The binder, a nanobody, covered a patch of a bacterial bleomycin resistance protein made mostly of loops, bordered by a little helix and strand, where prolines and hydrophobic side chains lay among acidic ones. All structures and binding outcomes described here were predicted by computation, and none was measured in an experiment.

Target sequence: MARSPANGALAAVPPALAWHNGSMPDSADSALEPALVPEFLVTNLDASLAFWRDLCGFTVLYDRPEERFAYLTLGSAHLMLEEIGDGRHWITAPLELPFGRGINFQISVPDAEGLAASMSAADIPFFLPLETTWYRVGDEETGVTQFIVTDPDGYLVRFQSSLGRRPLRVSAA

Starting nanobody: EVQLVESGGGLVQAGESLRLSCAASGSDVFILVMGWYRQPPGKQREGVAAISNYGNTIYAESVKGRFAISKANAKNTVYLQMNSLRPEDTAVYYCKVSSILNEYWGQGTQVTVSS

Predicted starting complex, target first:
């Protein structure tokens, strides 16, 4: 089985092969199935969809409106939204705003600058304004343009676009 | 640093209403959430209501339908409208403001509901 190398946060591979009891899904579907899908408990599903779908460009892959639930994708990024209610909830402590304390979600997008402009146009305040940062990775650096906002319930989201890699500068010293 | 000024508490009879307010002032901070907690006599502090900077709200089950939280964005002020008050609502009510780095608490205001 060949694995496509991927640049960016999530690797995808053109799959070809079956690993399961029955037939493997076709290669595109298998390559795009994420191993980790966060589920966000939210106070108001419509408000969350206005942010994630309408402003950020996620697509609803499927939903269950009677359960106040939606499954969203943007490229290889997958997340679930479920409105808090009387049903079963996977909570470790009473929920208090802001939600998601101690975690943040980095999501790769094709154009972080354009998305930041959309956030500004919608009067979304920035937790971290648009910036460019280079991180050391071995003997190279990887560059990103990024910004951080919160969603309507306080979940931190870092949107970033890759600027590629460059060698570390060693000659001038 | 954020300073919180609370007002609106007092003594009322069951079935009456009160409106609490809390104004946040001080150094410029990114405020995420403003809300209210209460501490009934002899009990631990509990959450009452909160509102995000997007306007999303959450309420304790015991106050849903009776209490309403709102805010005035230009003034960094949060309000708690408390209707149909009951003796079990008697507590010290605290304003809480959560920013990027810190949580701030008000001094508390007494609400007493007589039967």
């Amino acid at each position: 089985m060949a694995r496509s190398p991927a640049n960016g946060a999530l690797a995808a591979v053109p799959p070809a092969l079956a690993w399961h009891n029955g037939s493997m899904p076709d290669s595109a579907d298998s390559a795009l199935e994420p191993a980790l899908v966060p589920e966000f408990l939210v106070t108001n599903l419509d408000a969350s969809l206005a942010f994630w779908r309408d402003l950020c460009g996620f697509t609803v892959l499927y939903d269950r409106p009677e359960e106040r639930f939606a499954y969203l994708t943007l490229g290889s990024a997958h997340l679930m939204l479920e409105e808090i209610g009387d049903g079963r909830h996977w909570i470790t402590a009473p929920l208090e705003l802001p939600f998601g304390r101690g975690i943040n979600f980095q999501i790769s997008v094709p154009d972080a600058e354009g998305l930041a402009a959309s956030m500004s146009a919608a009067d979304i305040p920035f937790f971290l304004p648009l910036e460019t940062t280079w991180y050391r990775v071995g003997d190279e650096e990887t560059g990103v343009t990024q910004f951080i906002v919160t969603d309507p319930d306080g979940y931190l989201v870092r949107f970033q676009s890759s600027l590629g890699r460059r060698p570390l500068r060693v000659s001038a010293a | 640093e954020v300073q919180l000024v609370e007002s609106g508490g007092g003594l009322v009879q069951a079935g009456e209403s009160l409106r609490l307010s809390c104004a946040a002032s001080g150094s410029d901070v990114f405020i995420l959430v403003m809300g209210w907690y209460r501490q009934p006599p002899g009990k631990q502090r509990e959450g009452v209501a909160a509102i995000s900077n997007y306007g999303n709200t959450i309420y304790a089950e015991s106050v849903k339908g009776r209490f309403a939280i709102s805010k005035a964005n230009a003034k960094n002020t949060v309000y708690l409208q408390m209707n149909s008050l009951r003796p079990e609502d008697t507590a010290v009510y605290y304003c809480k403001v959560s920013s990027i780095l810190n949580e701030y608490w008000g001094q508390g205001t007494q609400v007493t509901v007589s039967s």

Residues were numbered sequentially along each chain, not by an antibody scheme. At the start, the binder's CDR1 and CDR3 met the target loops around P98 and F127, its CDR2 lay against the region around target P152, and its Y37 and K96 paired with target E96. Each mutant was made from, and compared with, the best design so far, called the working design.

Swapping L to I at position 32, in CDR1, gave a mutant that ranked better. The leucine had only grazed target P98 and T150, whereas the isoleucine rested against P98, and binder I58 gained a contact with target I84. Branching nearer the backbone probably presented a better surface to the proline ring. The swap was kept.

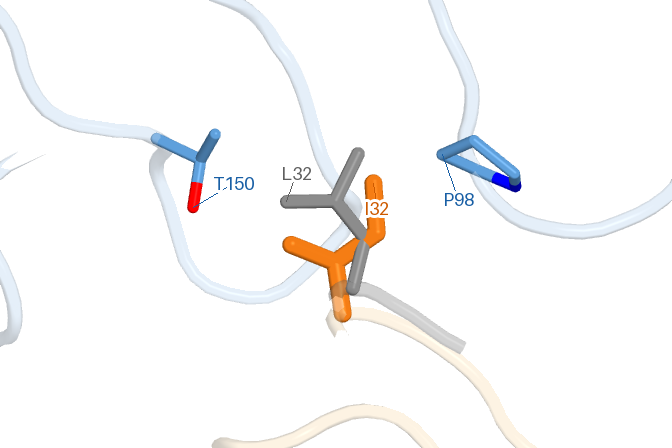
L to I at position 32 beside target P98 and T150, with the old side chain gray, the new one orange and target residues blue. Here and below, any dashes link polar atoms that lie close in one sampled model; the text follows the consensus of the predictions, so the two can differ.

The next mutant combined I to L at position 58, in CDR2, with S to W at position 98, in CDR3, and its predicted binding was stronger. Binder L58 retained target L97 and F99, trading I84 for T43 and E96. The tryptophan lay against target P98, which the serine had hardly reached. Aromatic rings pair well with proline, but either swap could have supplied the gain. Both were carried forward.

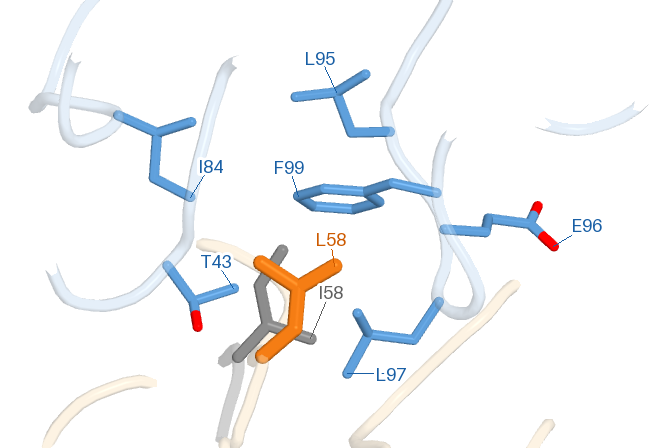
I to L at position 58, with target T43, I84, L95, E96, L97 and F99.

Together, F to M at position 30 (CDR1) and N to D at position 53 (CDR2) were expected to hurt. The phenylalanine had covered target P125, F126 and F127, while methionine reached only P125. The aspartate stayed at the fringe of the site but brought negative charge toward an already acidic surface. The two effects could not be separated, and the mutant was dropped.

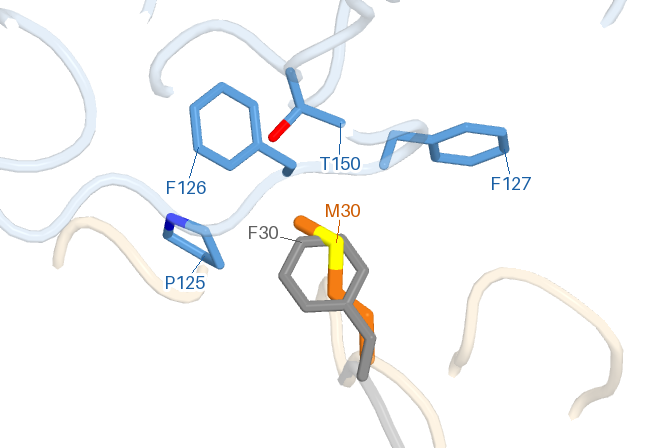
F to M at position 30, with target P125, F126, F127 and T150.

With F to W at position 30 alone, predicted binding was essentially unchanged. Like methionine, tryptophan kept target P125 and lost F126 and F127, suggesting that those lost contacts need not be costly. The working design retained F30.

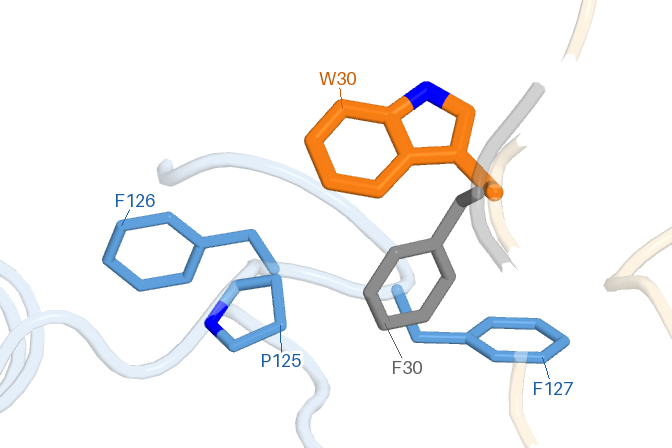
F to W at position 30, with target P125, F126 and F127.

A mutant carrying F to Y at position 30 ranked about level with the working design and was not adopted. Tyrosine also met only target P125, so an aromatic ring against this proline appeared to be sufficient.

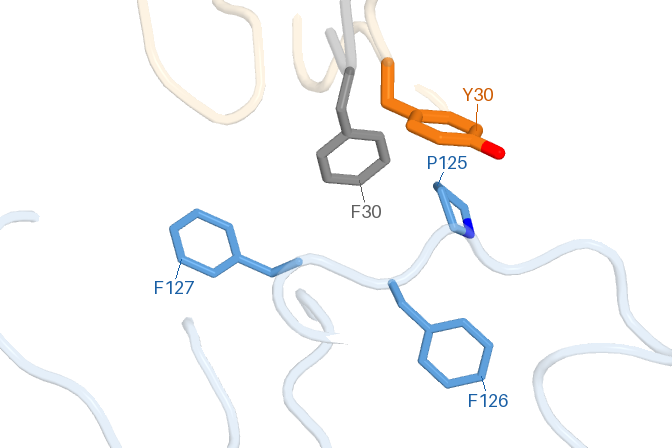
F to Y at position 30, with target P125, F126 and F127.

Changing N to V at position 56 and L to H at position 58, both in CDR2, produced what was expected to be a much weaker binder. Valine still touched target P152 but could not make the asparagine's hydrogen bonds to T43 and D153. Histidine bonded to the backbone of target L95 while giving up E96 and F99. A polar group had been removed from polar partners and another placed beside hydrophobic ones, and either mismatch may have contributed. Neither swap was kept.

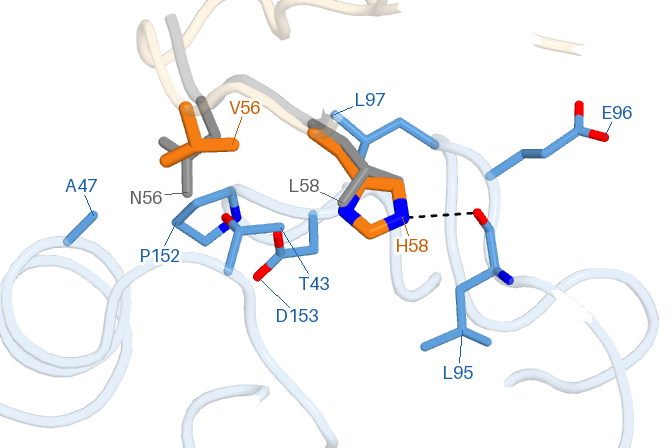
L to H at position 58 and N to V at position 56, with target T43, A47, L95, E96, L97, P152 and D153.

Predicted binding was far weaker after F to L at position 30 and Y to P at position 54, in CDR2. The tyrosine had filled a pocket formed by target F51, I124, T150, D151 and P152 and had hydrogen-bonded to the T150 backbone. Proline, short and restrictive to the loop, reached only P152, while binder L30 kept only target P125. The emptied pocket seemed the likelier cause, though it was not tested alone, and the pair was discarded.

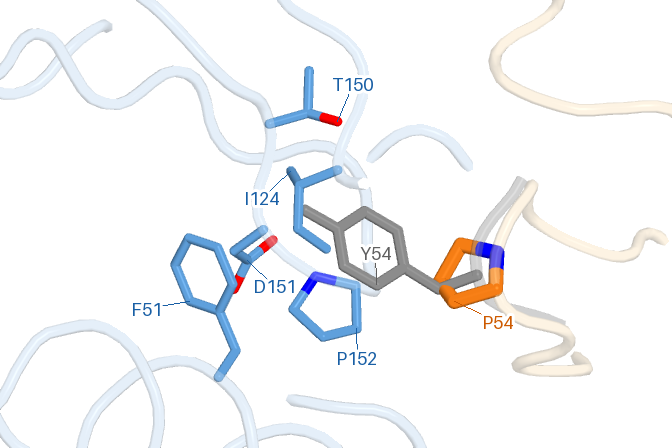
Y to P at position 54, with target F51, I124, T150, D151 and P152.

The combination of Y to N at position 54 and L to Y at position 58 ranked far worse and was set aside. The complex could not be modelled reliably, so the new contacts were unknown. Asparagine may have been too small for the tyrosine's pocket, or tyrosine too bulky for the leucine's place beside target L97 and F99.

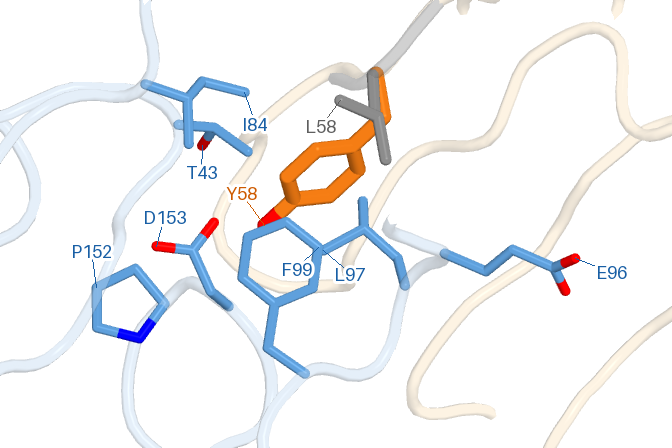
L to Y at position 58, laid onto the earlier design's pose, with target T43, I84, E96, L97, F99, P152 and D153.

Y to F at position 54, paired with L to F at position 58, was expected to hurt greatly. Binder F54 touched the same target residues as tyrosine but lost the hydrogen bond to the T150 backbone. Binder F58 kept the leucine's neighbors and added target L95. With the packing largely preserved, the missing hydroxyl was a plausible cause, although crowding at position 58 could not be excluded. The working design was unchanged.

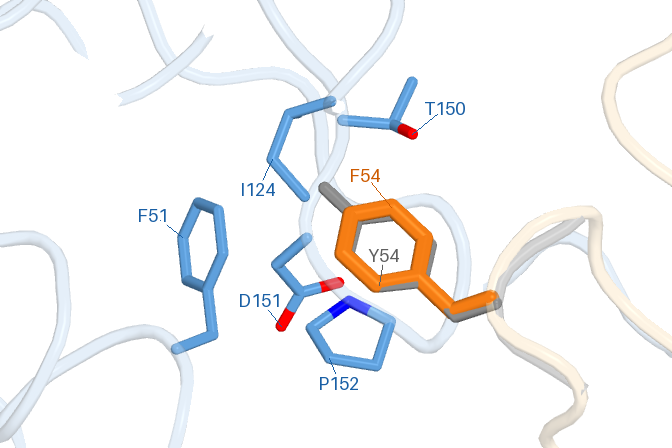
Y to F at position 54, with target F51, I124, T150, D151 and P152.

A mutant with N to D at position 56 and I to L at position 100, in CDR3, ranked much worse and was dropped. No dependable binding geometry emerged. Aspartate would have put a negative charge where asparagine had bonded to target D153, which suggested repulsion. Leucine might also have disturbed the isoleucine's contact with target F127.

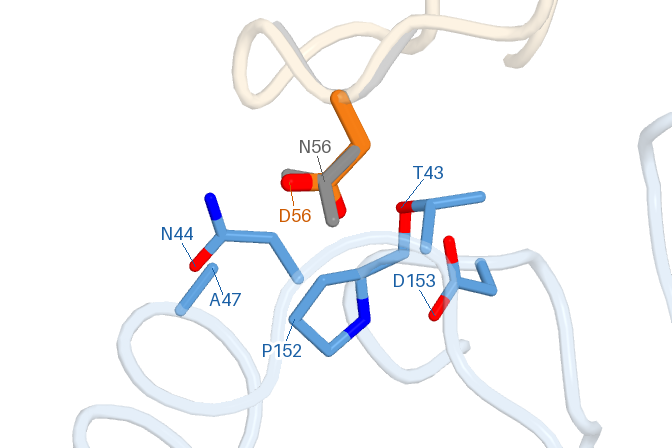
N to D at position 56, laid onto the earlier design's pose, with target T43, N44, A47, P152 and D153.

When I to T at position 51 accompanied N to Y at position 56, predicted binding was far weaker. The placement of the binder became uncertain, leaving no contacts to interpret. Binder I51 had only brushed target L97 and may have mattered more for supporting CDR2, while a tyrosine was unlikely to reproduce the short amide's bonds to target T43 and D153. Both swaps were rejected.

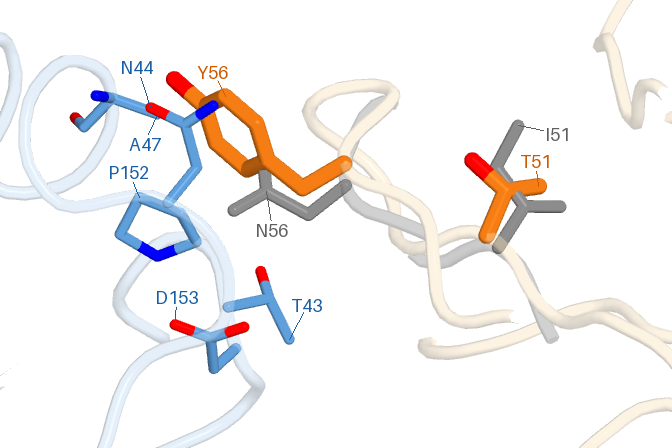
N to Y at position 56 and I to T at position 51, with target T43, N44, A47, P152 and D153.

The single swap V to L at position 33, in CDR1, was expected to give a far weaker binder. Valine had sat against target L97 and P98, and with leucine the complex had no trustworthy arrangement. Because both side chains are hydrophobic, the extra length or the shifted branch point was probably responsible. V33 stayed.

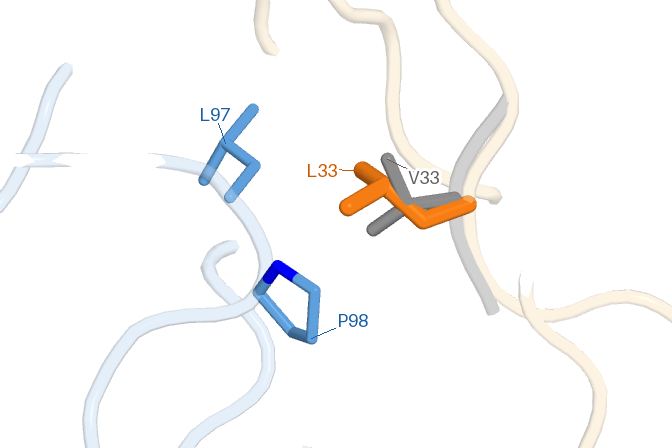
V to L at position 33, laid onto the earlier design's pose, with target L97 and P98.

V to S at position 29, in CDR1, together with S to T at position 52, in CDR2, was expected to help. Neither residue at position 29 made a lasting contact with the target. Threonine preserved the serine's hydrogen bond to the backbone of target P152 and added packing against L97, P152 and D153. Its extra methyl group offered the simplest explanation, although an indirect effect of binder S29 remained possible. This mutant became the working design.

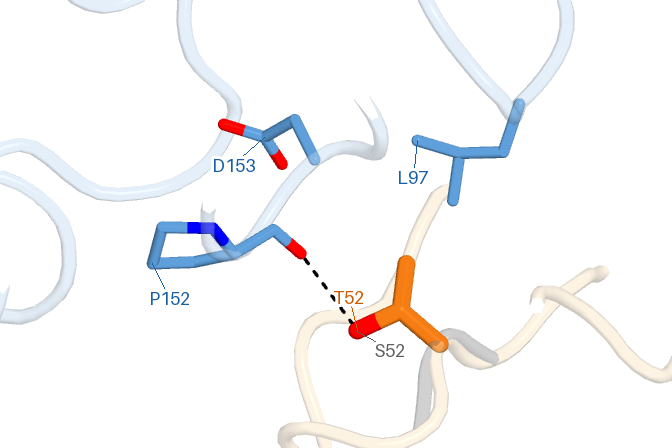
S to T at position 52, with target L97, P152 and D153.

On its own, N to L at position 56 ranked worse and was not kept. Leucine held on to target P152 and reached N44 and A47, but lost the hydrogen bonds to T43 and D153. The added packing apparently did not repay those bonds, consistent with the earlier mutants at this position.

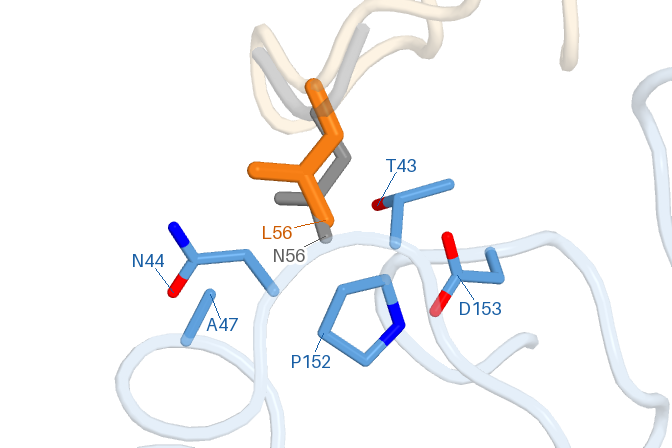
N to L at position 56, with target T43, N44, A47, P152 and D153.

Predicted binding became much weaker with T to Q at position 52 and I to G at position 100. The longer glutamine bonded to target T150 and the D151 backbone, abandoning L97 and the bond to the P152 backbone. Binder Y54 lost its packing against target F51 and T150 and met P125, while binder I32 regained P98. Glycine left target F127 almost uncovered. Either the disturbed pocket or the missing side chain could have accounted for the drop, and the mutant was discarded.

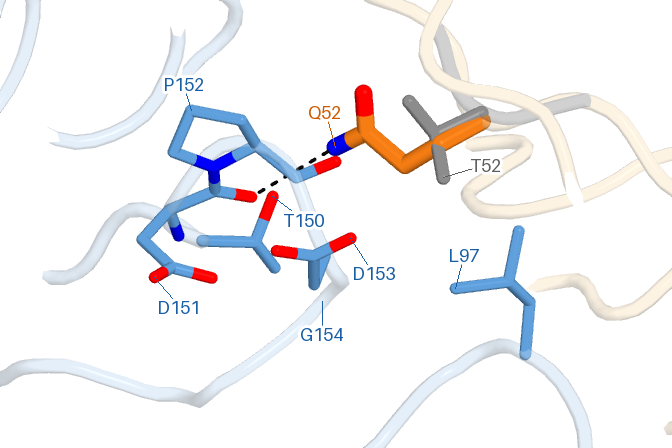
T to Q at position 52, with target L97, T150, D151, P152, D153 and G154.

Replacing V with M at position 33 ranked far worse, and valine was again retained. As with leucine, no reliable complex was obtained. The failure of even a flexible side chain suggested that there was little spare room against target L97 and P98.

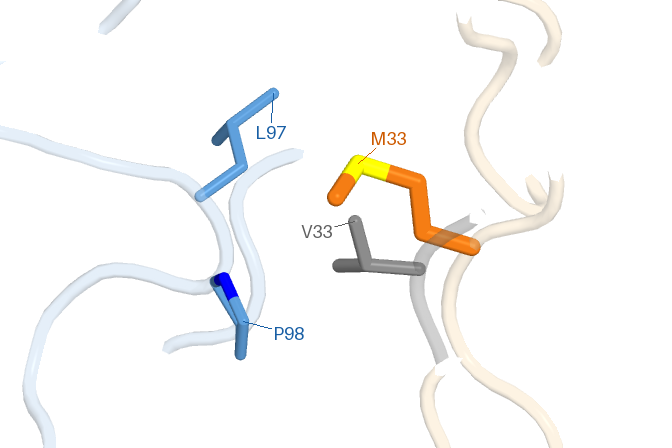
V to M at position 33, laid onto the earlier design's pose, with target L97 and P98.

A to Y at position 50, in CDR2, and N to M at position 56 yielded a mutant expected to be a weaker binder. Tyrosine kept the alanine's contact with target L97 and added packing and a hydrogen bond with E96. Methionine touched target A47 and P152 but, like leucine, forfeited the bonds to T43 and D153. That loss may have sufficed, so the tyrosine's own effect remained unknown. Neither swap was adopted.

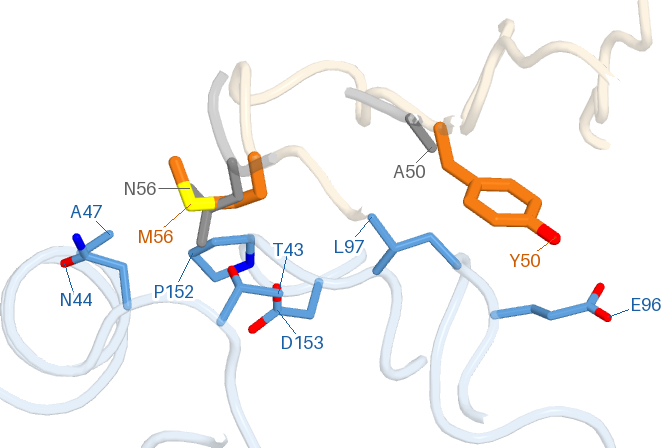
N to M at position 56 and A to Y at position 50, with target T43, N44, A47, E96, L97, P152 and D153.

The swap W to Y at position 98 left predicted binding about the same. Both rings lay against target P98 and R101, and tyrosine added a hydrogen bond to R101 without evident benefit, perhaps because water could satisfy the arginine equally well. W98 was retained.

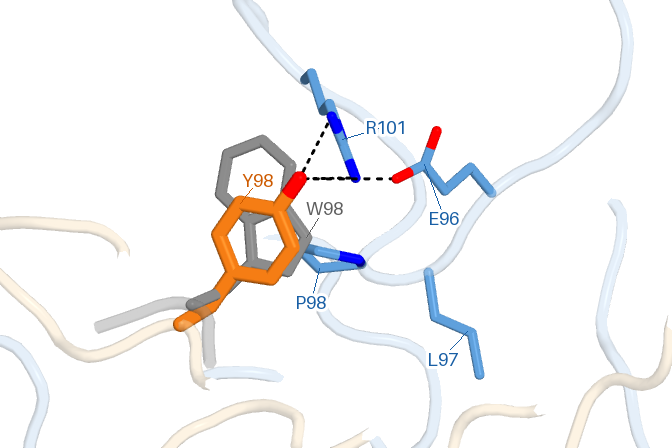
W to Y at position 98, with target E96, L97, P98 and R101.

The best design overall carried V to S at position 29, L to I at 32, S to T at 52, I to L at 58 and S to W at 98. It ranked far better than the starting nanobody, and its interface was predicted with confidence.

Final nanobody: EVQLVESGGGLVQAGESLRLSCAASGSDSFIIVMGWYRQPPGKQREGVAAITNYGNTLYAESVKGRFAISKANAKNTVYLQMNSLRPEDTAVYYCKVWSILNEYWGQGTQVTVSS

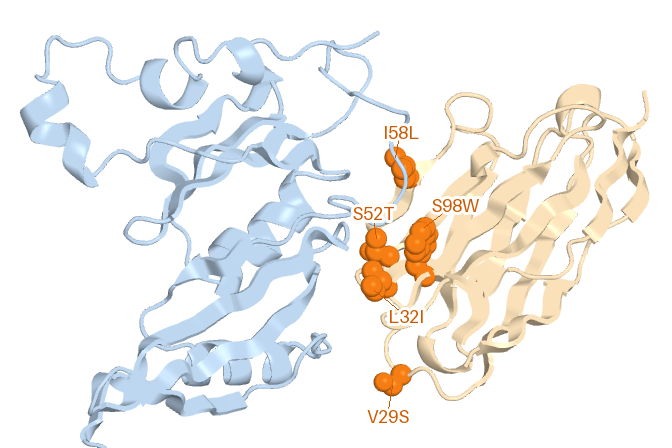
The whole final complex, with the target pale blue, the binder pale orange and side chains that differ from the start as orange spheres.

The predictions favored a binder whose CDR2 combined close packing with specific hydrogen bonds: a small T52 at the backbone of target P152, Y54 filling the pocket by target F51 and I124 and bonding to the T150 backbone, and a neutral N56 bridging target T43 and D153. Against the target loop from E96 to F99, they favored compact hydrophobic binder residues (I32, V33 and L58), with W or Y at position 98 and Y37 bonded to target E96. Binder position 30 accepted F, W or Y against target P125, and binder I100 covered target F127.

The clearest changes to avoid were a longer side chain at position 33 and a hydrophobic replacement for N56. Evidence from paired swaps also argued, less firmly, against losing Y54, placing rings at position 58, lengthening residue 52, altering I100 or adding negative charge to CDR2. Extra contacts did not by themselves improve predicted binding, and the gains came from mutants that improved the fit while leaving the CDR2 hydrogen bonds intact.